# Editing a minibinder against an HscB homolog

The target is the co-chaperone protein HscB homolog from Sinobacterium.

Target sequence: MGVLGLEKSFFELFDFDAEYAVDYVELDRRYRLLQQEFHPDRFAAEGDREQRVALQMSAFINEAYDTLKSPLKRAQYLLKLAGKDASGENTTNHDGEFLMQQIMLREQLEEVSEAPDAEVAIEELRESVEQNYEQMIEGFSTAYSKGDYTRATLLVARMQFLFKLLIEVERVEERLLDY

Starting minibinder: SIYDGMTPAEQRPLRRFERVVRILSDLLEMFRARVGSPGRVARFARDVAEVAAMQGRQALREYRRAQ

Co-folded model of the target and the binder:
């Protein structure tokens, strides 16, 4: 790996093939090795230019790691590499079913404090949202591996909505449990 | 309030529809904020409008049944 490595993809930086499936244990191990190699302390006796390059490499390594670690960011990145991240979609499958699902889940979230057992209700809602999110991840992995970028792009959009909902669920859960 | 003079049973479907519209508006704004393609935003907005219309018709039917 070159000193700057900036022309490499995030996958290449960690010696991975550009695939959606990532071995997280190996990703963590390779990240730690690169972090040690470019840690600022190793360049303390170097000139200003060398220290700036080391800081830039450390930041680049951190960005690459954060991207590949996240199922959502990794999916967005793969579509970007394929040149599809904002391309027009000629047909949107009717999003009605997904929109109805979003209405139902968000209504459940707004009503959770009125449930007879709010703690059980919020936990069941979290599990439901997480299950839907995992299904979108699996769908993306399949669509991307088949080169179905139209469906992969749709699934990334759905993953984004569900991820946002998980954040809102966590906020409500904290309010209910931490008087 | 437009709900003055209605029973709770009559109000329920209309108040739910107000909530549904708010949720759909929030979803559209989230999509618009992240998608730079006017064509994709317009198509998503059309889907949102279709769902809103369907939910509005359902709310009206339920209101009429509660009268």
């Amino acid at each position: 790996m070159g000193v700057l490595g900036l022309e490499k993809s995030f996958f290449e930086l960690f010696d991975f093939d550009a695939e959606y499936a990532v071995d997280y244990v190996e990703l963590d191990r390779r990240y730690r090795l690169l972090q040690q190699e470019f840690h600022p302390d190793r360049f303390a006796a170097e000139g200003d230019r060398e220290q700036r390059v080391a800081l830039q490499m450390s930041a680049f390594i951190n960005e690459a790691y954060d991207t590949l670690k996240s199922p959502l960011k990794r999916a967005q990145y793969l579509l970007k590499l394929a040149g599809k991240d904002a391309s027009g979609e000629n047909t949107t499958n009717h999003d009605g079913e997904f929109l109805m699902q979003q209405i139902m889940l968000r209504e459940q979230l707004e009503e959770v404090s009125e449930a007879p057992d709010a703690e059980v209700a919020i936990e069941e809602l979290r599990e439901s949202v997480e299950q839907n999110y995992e299904q979108m991840i699996e769908g993306f992995s399949t669509a991307y591996s088949k080169g179905d970028y139209t469906r992969a792009t749709l699934l990334v959009a759905r993953m984004q909505f569900l991820f946002k909902l998980l954040i809102e669920v966590e906020r409500v859960e904290e309010r209910l449990l931490d008087y | 309030s437009i709900y003055d003079g209605m029973t709770p049973a009559e109000q329920r479907p209309l108040r739910r529809f107000e909530r549904v519209v708010r949720i759909l508006s929030d979803l559209l704004e989230m999509f618009r904020a992240r998608v730079g393609s006017p064509g994709r935003v317009a198509r998503f907005a059309r889907d949102v409008a279709e769902v809103a219309a369907m939910q509005g018709r359902q709310a009206l039917r339920e209101y009429r049944r509660a009268q």

All structures and binding effects here are computed and scored by a model, not measured.

## Step 1: R16G

In the binder's first helix, R16 lies against the target's E107 and forms a salt bridge with it. R16G removes that side chain.

Predicted binding is greatly reduced, so the starting design remains the baseline, the design on which the next edit is made. The model cannot place the variant reliably. Losing the charge pair is a likely cause, although glycine may also destabilize the helix.

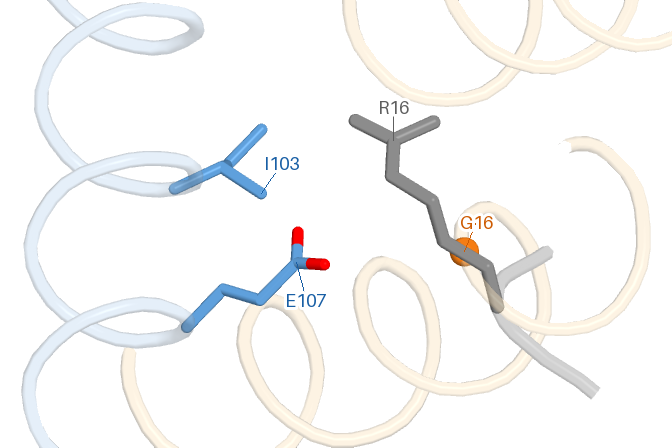
R16G near target I103 and E107, with the old side chain in gray, the new residue in orange and the target's residues in blue. Here and below, any dashes link polar atoms that lie close in one sampled model; a bond that most other predictions lack is treated as absent in the text.

## Step 2: R19A

One turn along, binder R19 rests against target E107 and E110 and forms salt bridges with E107 and E111. R19A cuts it back to a methyl group.

The edit is predicted to be very harmful and is dropped. No dependable binding arrangement emerges. Because alanine suits helices well, the likelier problem is the loss of a long, positive side chain over this acidic patch.

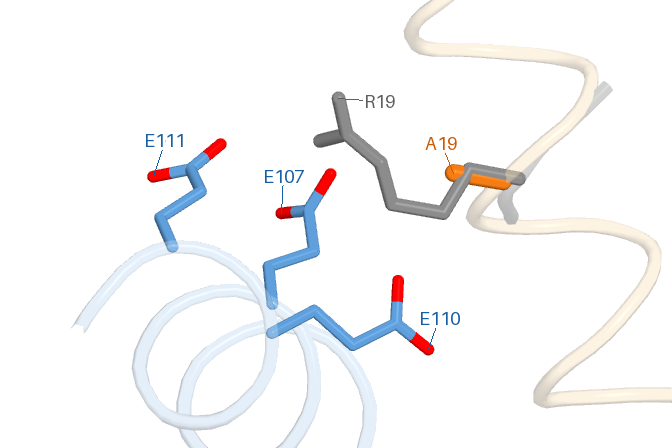
R19A, overlaid on the baseline's pose, with target E107, E110 and E111.

## Step 3: R16L, L24Y and D47E

This step edits both binder helices. In the first, R16 pairs with target E107, and L24 sits against target L99 and I103. In the second, D47 touches target D95 and hydrogen-bonds to its backbone, despite their like charges.

The combination is far inferior by the score, and the baseline stays. The variant has no trustworthy pose, and no single edit can be blamed. Removing R16 again could be enough, but a bulky tyrosine or a longer acid might also fit poorly.

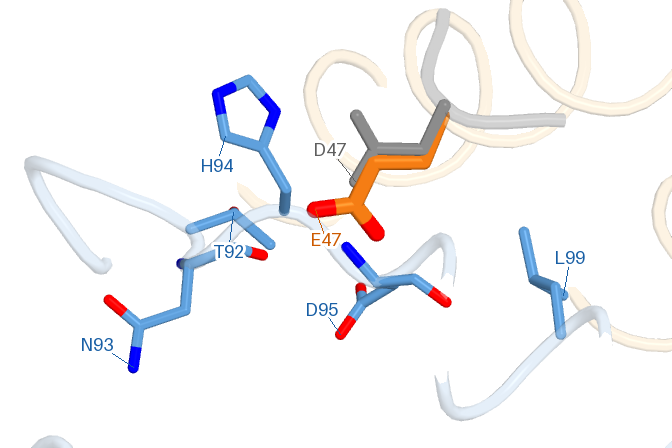
D47E, overlaid on the baseline's pose, with target T92, N93, H94, D95 and L99.

## Step 4: R22E

R22, in the binder's first helix, makes a salt bridge with target E110. R22E reverses its charge.

Predicted affinity is much lower, so arginine stays. The new glutamate makes no lasting contact with the target. Binder R19 also loses its packing against target E107 and its bridge to E111, while binder L27 parts from target R106. Repulsion from the acidic patch probably disturbs these neighboring contacts.

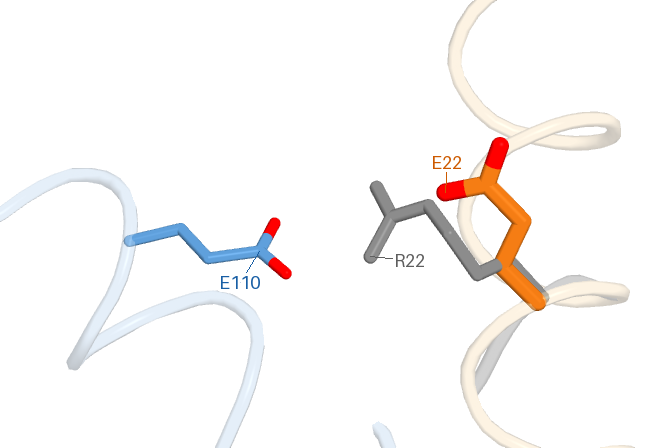
R22E with target E110.

## Step 5: R19V

R19V puts a small, branched hydrophobic residue in place of the binder arginine that reaches target E107, E110 and E111.

This is expected to hurt badly and is not kept. As with alanine, the model finds no convincing placement. Valine is a poorer helix former, but what the two replacements share is a lack of reach and positive charge, which likely explains both results.

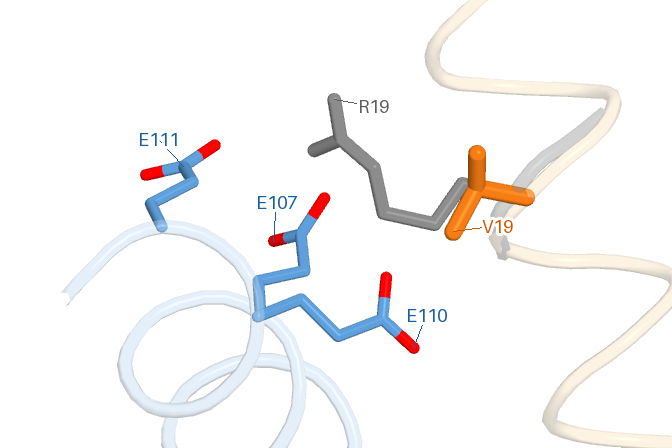
R19V, overlaid on the baseline's pose, with target E107, E110 and E111.

## Step 6: I23K, M30E and R34N

These edits run along the binder's first helix. I23 lies against target I103 and R106, M30 meets target F161 and K164, and R34 only grazes target Q160.

Predicted binding is sharply reduced, and all three edits are discarded. On the binder, K23 keeps the old partners, reaches target E107 and forms a salt bridge with E110. E30 retains the methionine's partners, N34 settles against target Q160, and V51 gains contact with target G96 and M100. However, binder R19 loses its bridge to E107 and its packing against E107 and E110. The lysine may compete with R19 for these acids, though this step cannot isolate it. New contacts can come at the cost of existing ones.

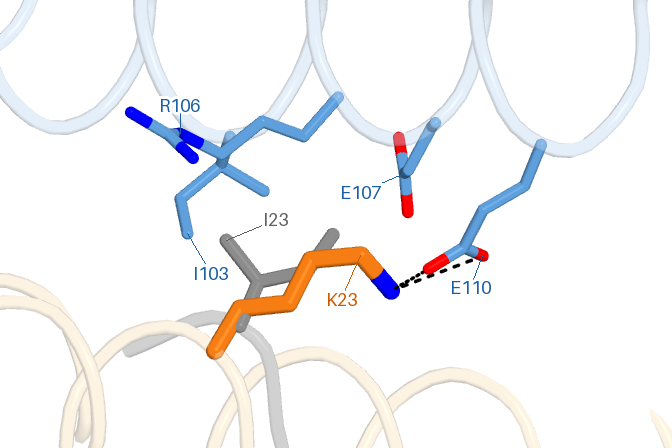
I23K with target I103, R106, E107 and E110.

## Step 7: R34M

Near the end of the binder's first helix, R34 makes only glancing contact with target Q160. R34M substitutes a flexible, uncharged side chain.

The edit is predicted to be helpful and enters the baseline. M34 packs against both Q160 and F161 of the target. Methionine sits well against aromatic rings, so it probably extends the hydrophobic cover around F161.

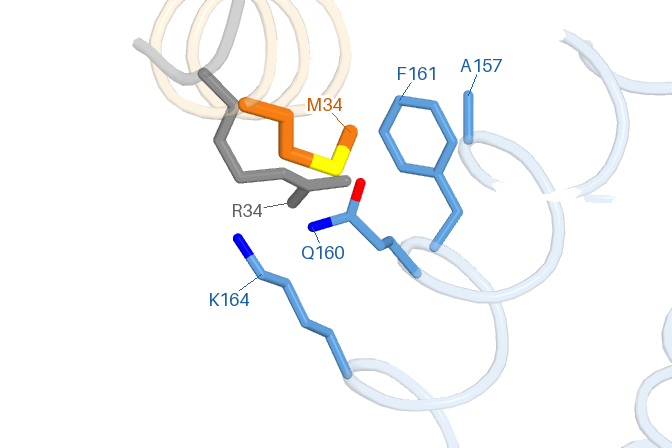
R34M with target A157, Q160, F161 and K164.

## Step 8: A42E

A42, in the binder's second helix, has no consistent contact with the target. A42E adds a negative charge there.

Predicted binding is essentially unchanged, and the baseline keeps alanine. The glutamate finds no steady partner either, which suggests that this position lies outside the interface.

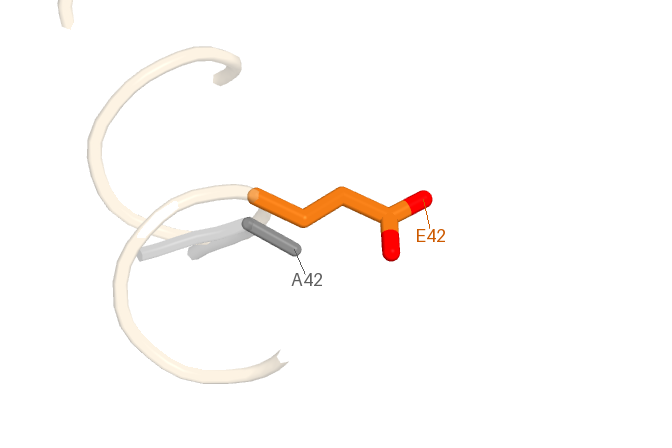
A42E, with no target residue near enough to be drawn.

## Step 9: M30D

Binder M30 lies against target F161 and K164. M30D replaces it with a short acidic residue.

The edit is predicted to be harmless but no real gain, so it is not carried forward. D30 touches K164 and forms a salt bridge with it, while the contact with F161 disappears. The new charge pair and the lost packing may roughly cancel.

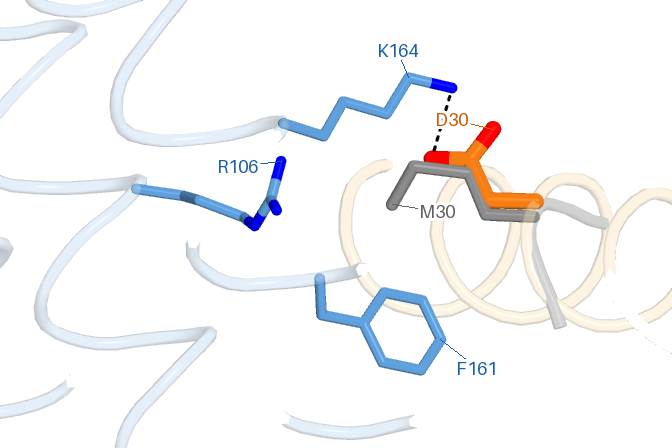
M30D with target R106, F161 and K164.

## Step 10: R19N, M30T and V51D

Binder R19 engages the target's acidic patch, and M30 meets target F161 and K164. V51, in the binder's second helix, rests on target L99. All three receive short polar or acidic side chains.

Predicted affinity is far lower, and the baseline stands. The modelled complex is too uncertain for its contacts to be read. The earlier R19 edits suggest that losing this arginine could suffice, and an aspartate beside hydrophobic L99 may add a penalty. The threonine's own effect is unknown.

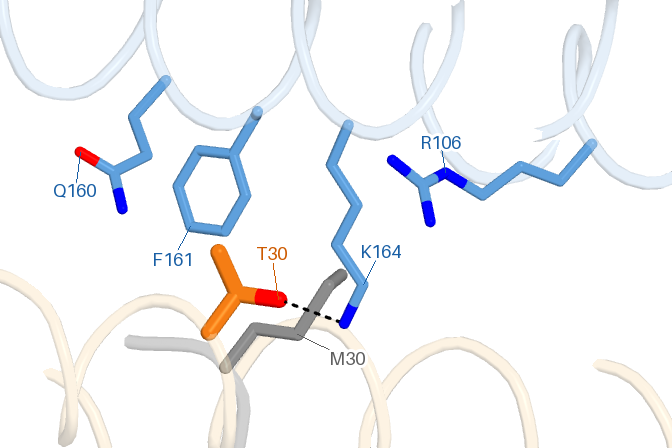
M30T, overlaid on the baseline's pose, with target R106, Q160, F161 and K164.

## Step 11: F44N

From the binder's second helix, F44 contacts target D95, L99 and F161 in the current baseline. F44N exchanges its ring for a small amide.

The variant is much inferior by the score and is set aside. N44 holds no stable contact with the target, and binder D47 stops packing against D95. The ring probably fills a hydrophobic space between L99 and F161 that asparagine is too short and polar to occupy.

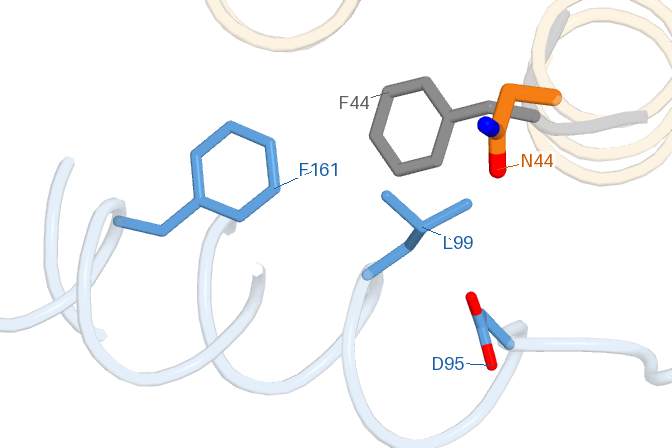
F44N with target D95, L99 and F161.

## Step 12: L27M, G39N and R43S

L27, in the binder's first helix, touches target Q102, R106 and F161. In the second helix, G39 has no regular partner, and R43 only brushes the target loop at E89, N90, T91 and N93.

Predicted binding is improved, and all three edits join the baseline. M27 keeps Q102 and F161 and trades R106 for target L99. N39 lightly touches target S87, while S43 has no persistent contact. Flexible methionine may fit better between L99 and F161, but the edits near the loop could contribute too, so the credit belongs to the set.

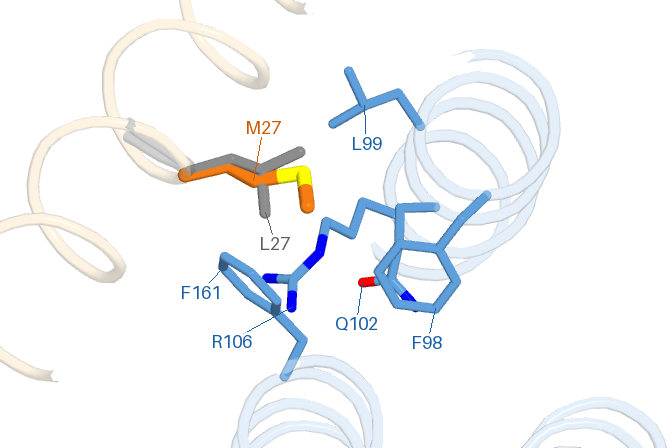
L27M with target F98, L99, Q102, R106 and F161.

## Step 13: I23T

In this baseline, binder I23 packs against target I103, R106 and E107. I23T keeps a branched side chain but makes it smaller and more polar.

The edit is expected to hurt, and isoleucine is retained. T23 only skims I103 and R106. Binder M27 gains contact with target F98, but binder R19 loses its bridges to target E107 and E111 and its packing against E110. R19 also loses contacts in the variant carrying I23K, so isoleucine's hydrophobic bulk may help seat this stretch of helix.

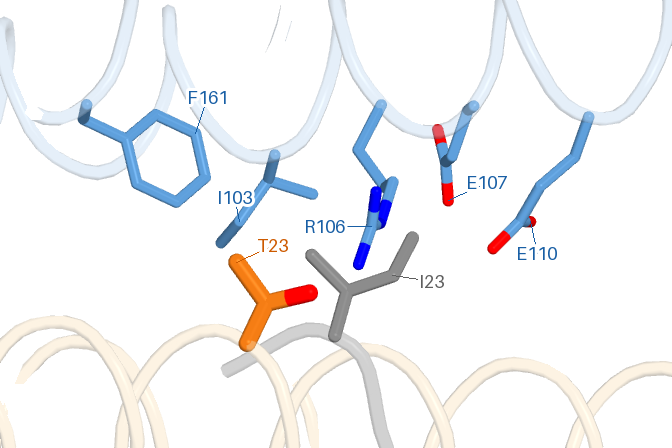
I23T with target I103, R106, E107, E110 and F161.

## Step 14: D47T

Binder D47 touches target D95 and hydrogen-bonds to its backbone, which brings like charges close together. D47T removes the charge on the binder's side.

Predicted affinity is about the same, so the baseline keeps aspartate. T47 lies against target H94 and L99 instead. Binder F44 also gains H94, while binder V48 loses L99. Reduced repulsion and new packing plausibly offset the lost hydrogen bond.

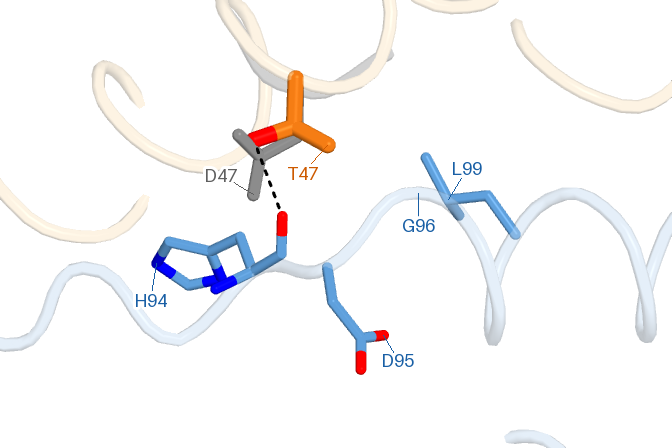
D47T with target H94, D95, G96 and L99.

## Step 15: M30D

M30D is now made on the baseline that includes L27M, G39N and R43S. Before the edit, binder M30 still contacts target F161 and K164.

This time the variant is superior by the score and becomes the baseline. D30 forms the salt bridge with K164 while staying against both K164 and F161. Binder M27 also gains target R106, and binder N39 hydrogen-bonds to target N90. Unlike in step 9, the charge pair comes without giving up F161, which may explain the gain. An edit's value can depend on the rest of the sequence.

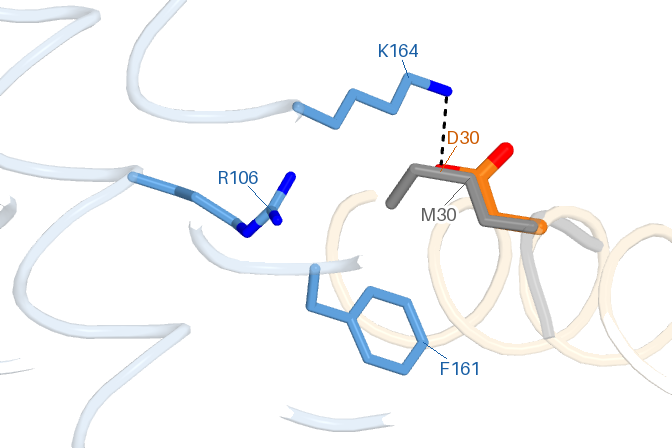
M30D with target R106, F161 and K164.

## Step 16: F31M, F44T and D47H

F31, in the binder's first helix, rests on target A157 and F161. In the second, F44 spans target D95, L99 and F161, and D47 hydrogen-bonds to the backbone of D95.

Together the edits are predicted to be very harmful, and none is kept. M31 retains its partners and adds target Q160, but T44 reaches only F161, and H47 touches D95 without the hydrogen bond. Binder L24 and M27 both lose L99, and binder M34 loses F161. New packing of binder I23 against target E107, and a salt bridge from binder R40 to target D85, do not compensate. The hydrophobic core of the interface appears to loosen. Step 11 makes the loss of F44 a reasonable suspect, but the three effects are not separated here.

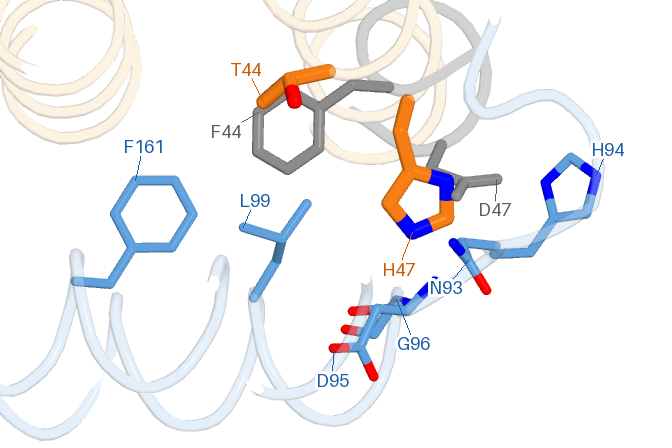
D47H and F44T with target N93, H94, D95, G96, L99 and F161.

## The resulting design and what the target favors

The best design overall comes from step 15. It carries L27M, M30D, R34M, G39N and R43S. Its predicted binding is greatly improved over the start, and its interface is modelled with confidence.

Final minibinder: SIYDGMTPAEQRPLRRFERVVRILSDMLEDFRAMVGSPNRVASFARDVAEVAAMQGRQALREYRRAQ

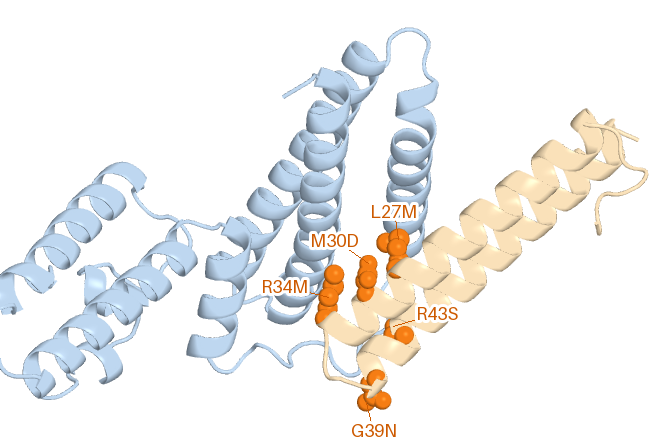
The whole final complex, with the target in pale blue, the binder in pale orange and the side chains that differ from the start as orange spheres.

The predictions favor long, positive side chains facing the target's acidic E107, E110 and E111. Binder R16, R19 and R22 supply them, and every variant that replaces one has much lower predicted affinity.

They also favor hydrophobic cover over target L99, I103 and F161. On the binder, the clearest evidence supports isoleucine at 23, methionine at 34 and phenylalanine at 44. V20, L24, M27, F31, V48 and V51 complete that surface, although none is edited alone.

Toward the edges, binder D30 is favored opposite target K164 when accompanied by M27, N39 and S43. Binder position 47 accepts aspartate or threonine, and position 42 accepts alanine or glutamate, with little predicted difference.

The predictions argue against removing or reversing the charges that face the acidic patch, placing small polar residues at binder positions 23 and 44, and gaining new contacts at the expense of those made by binder R19.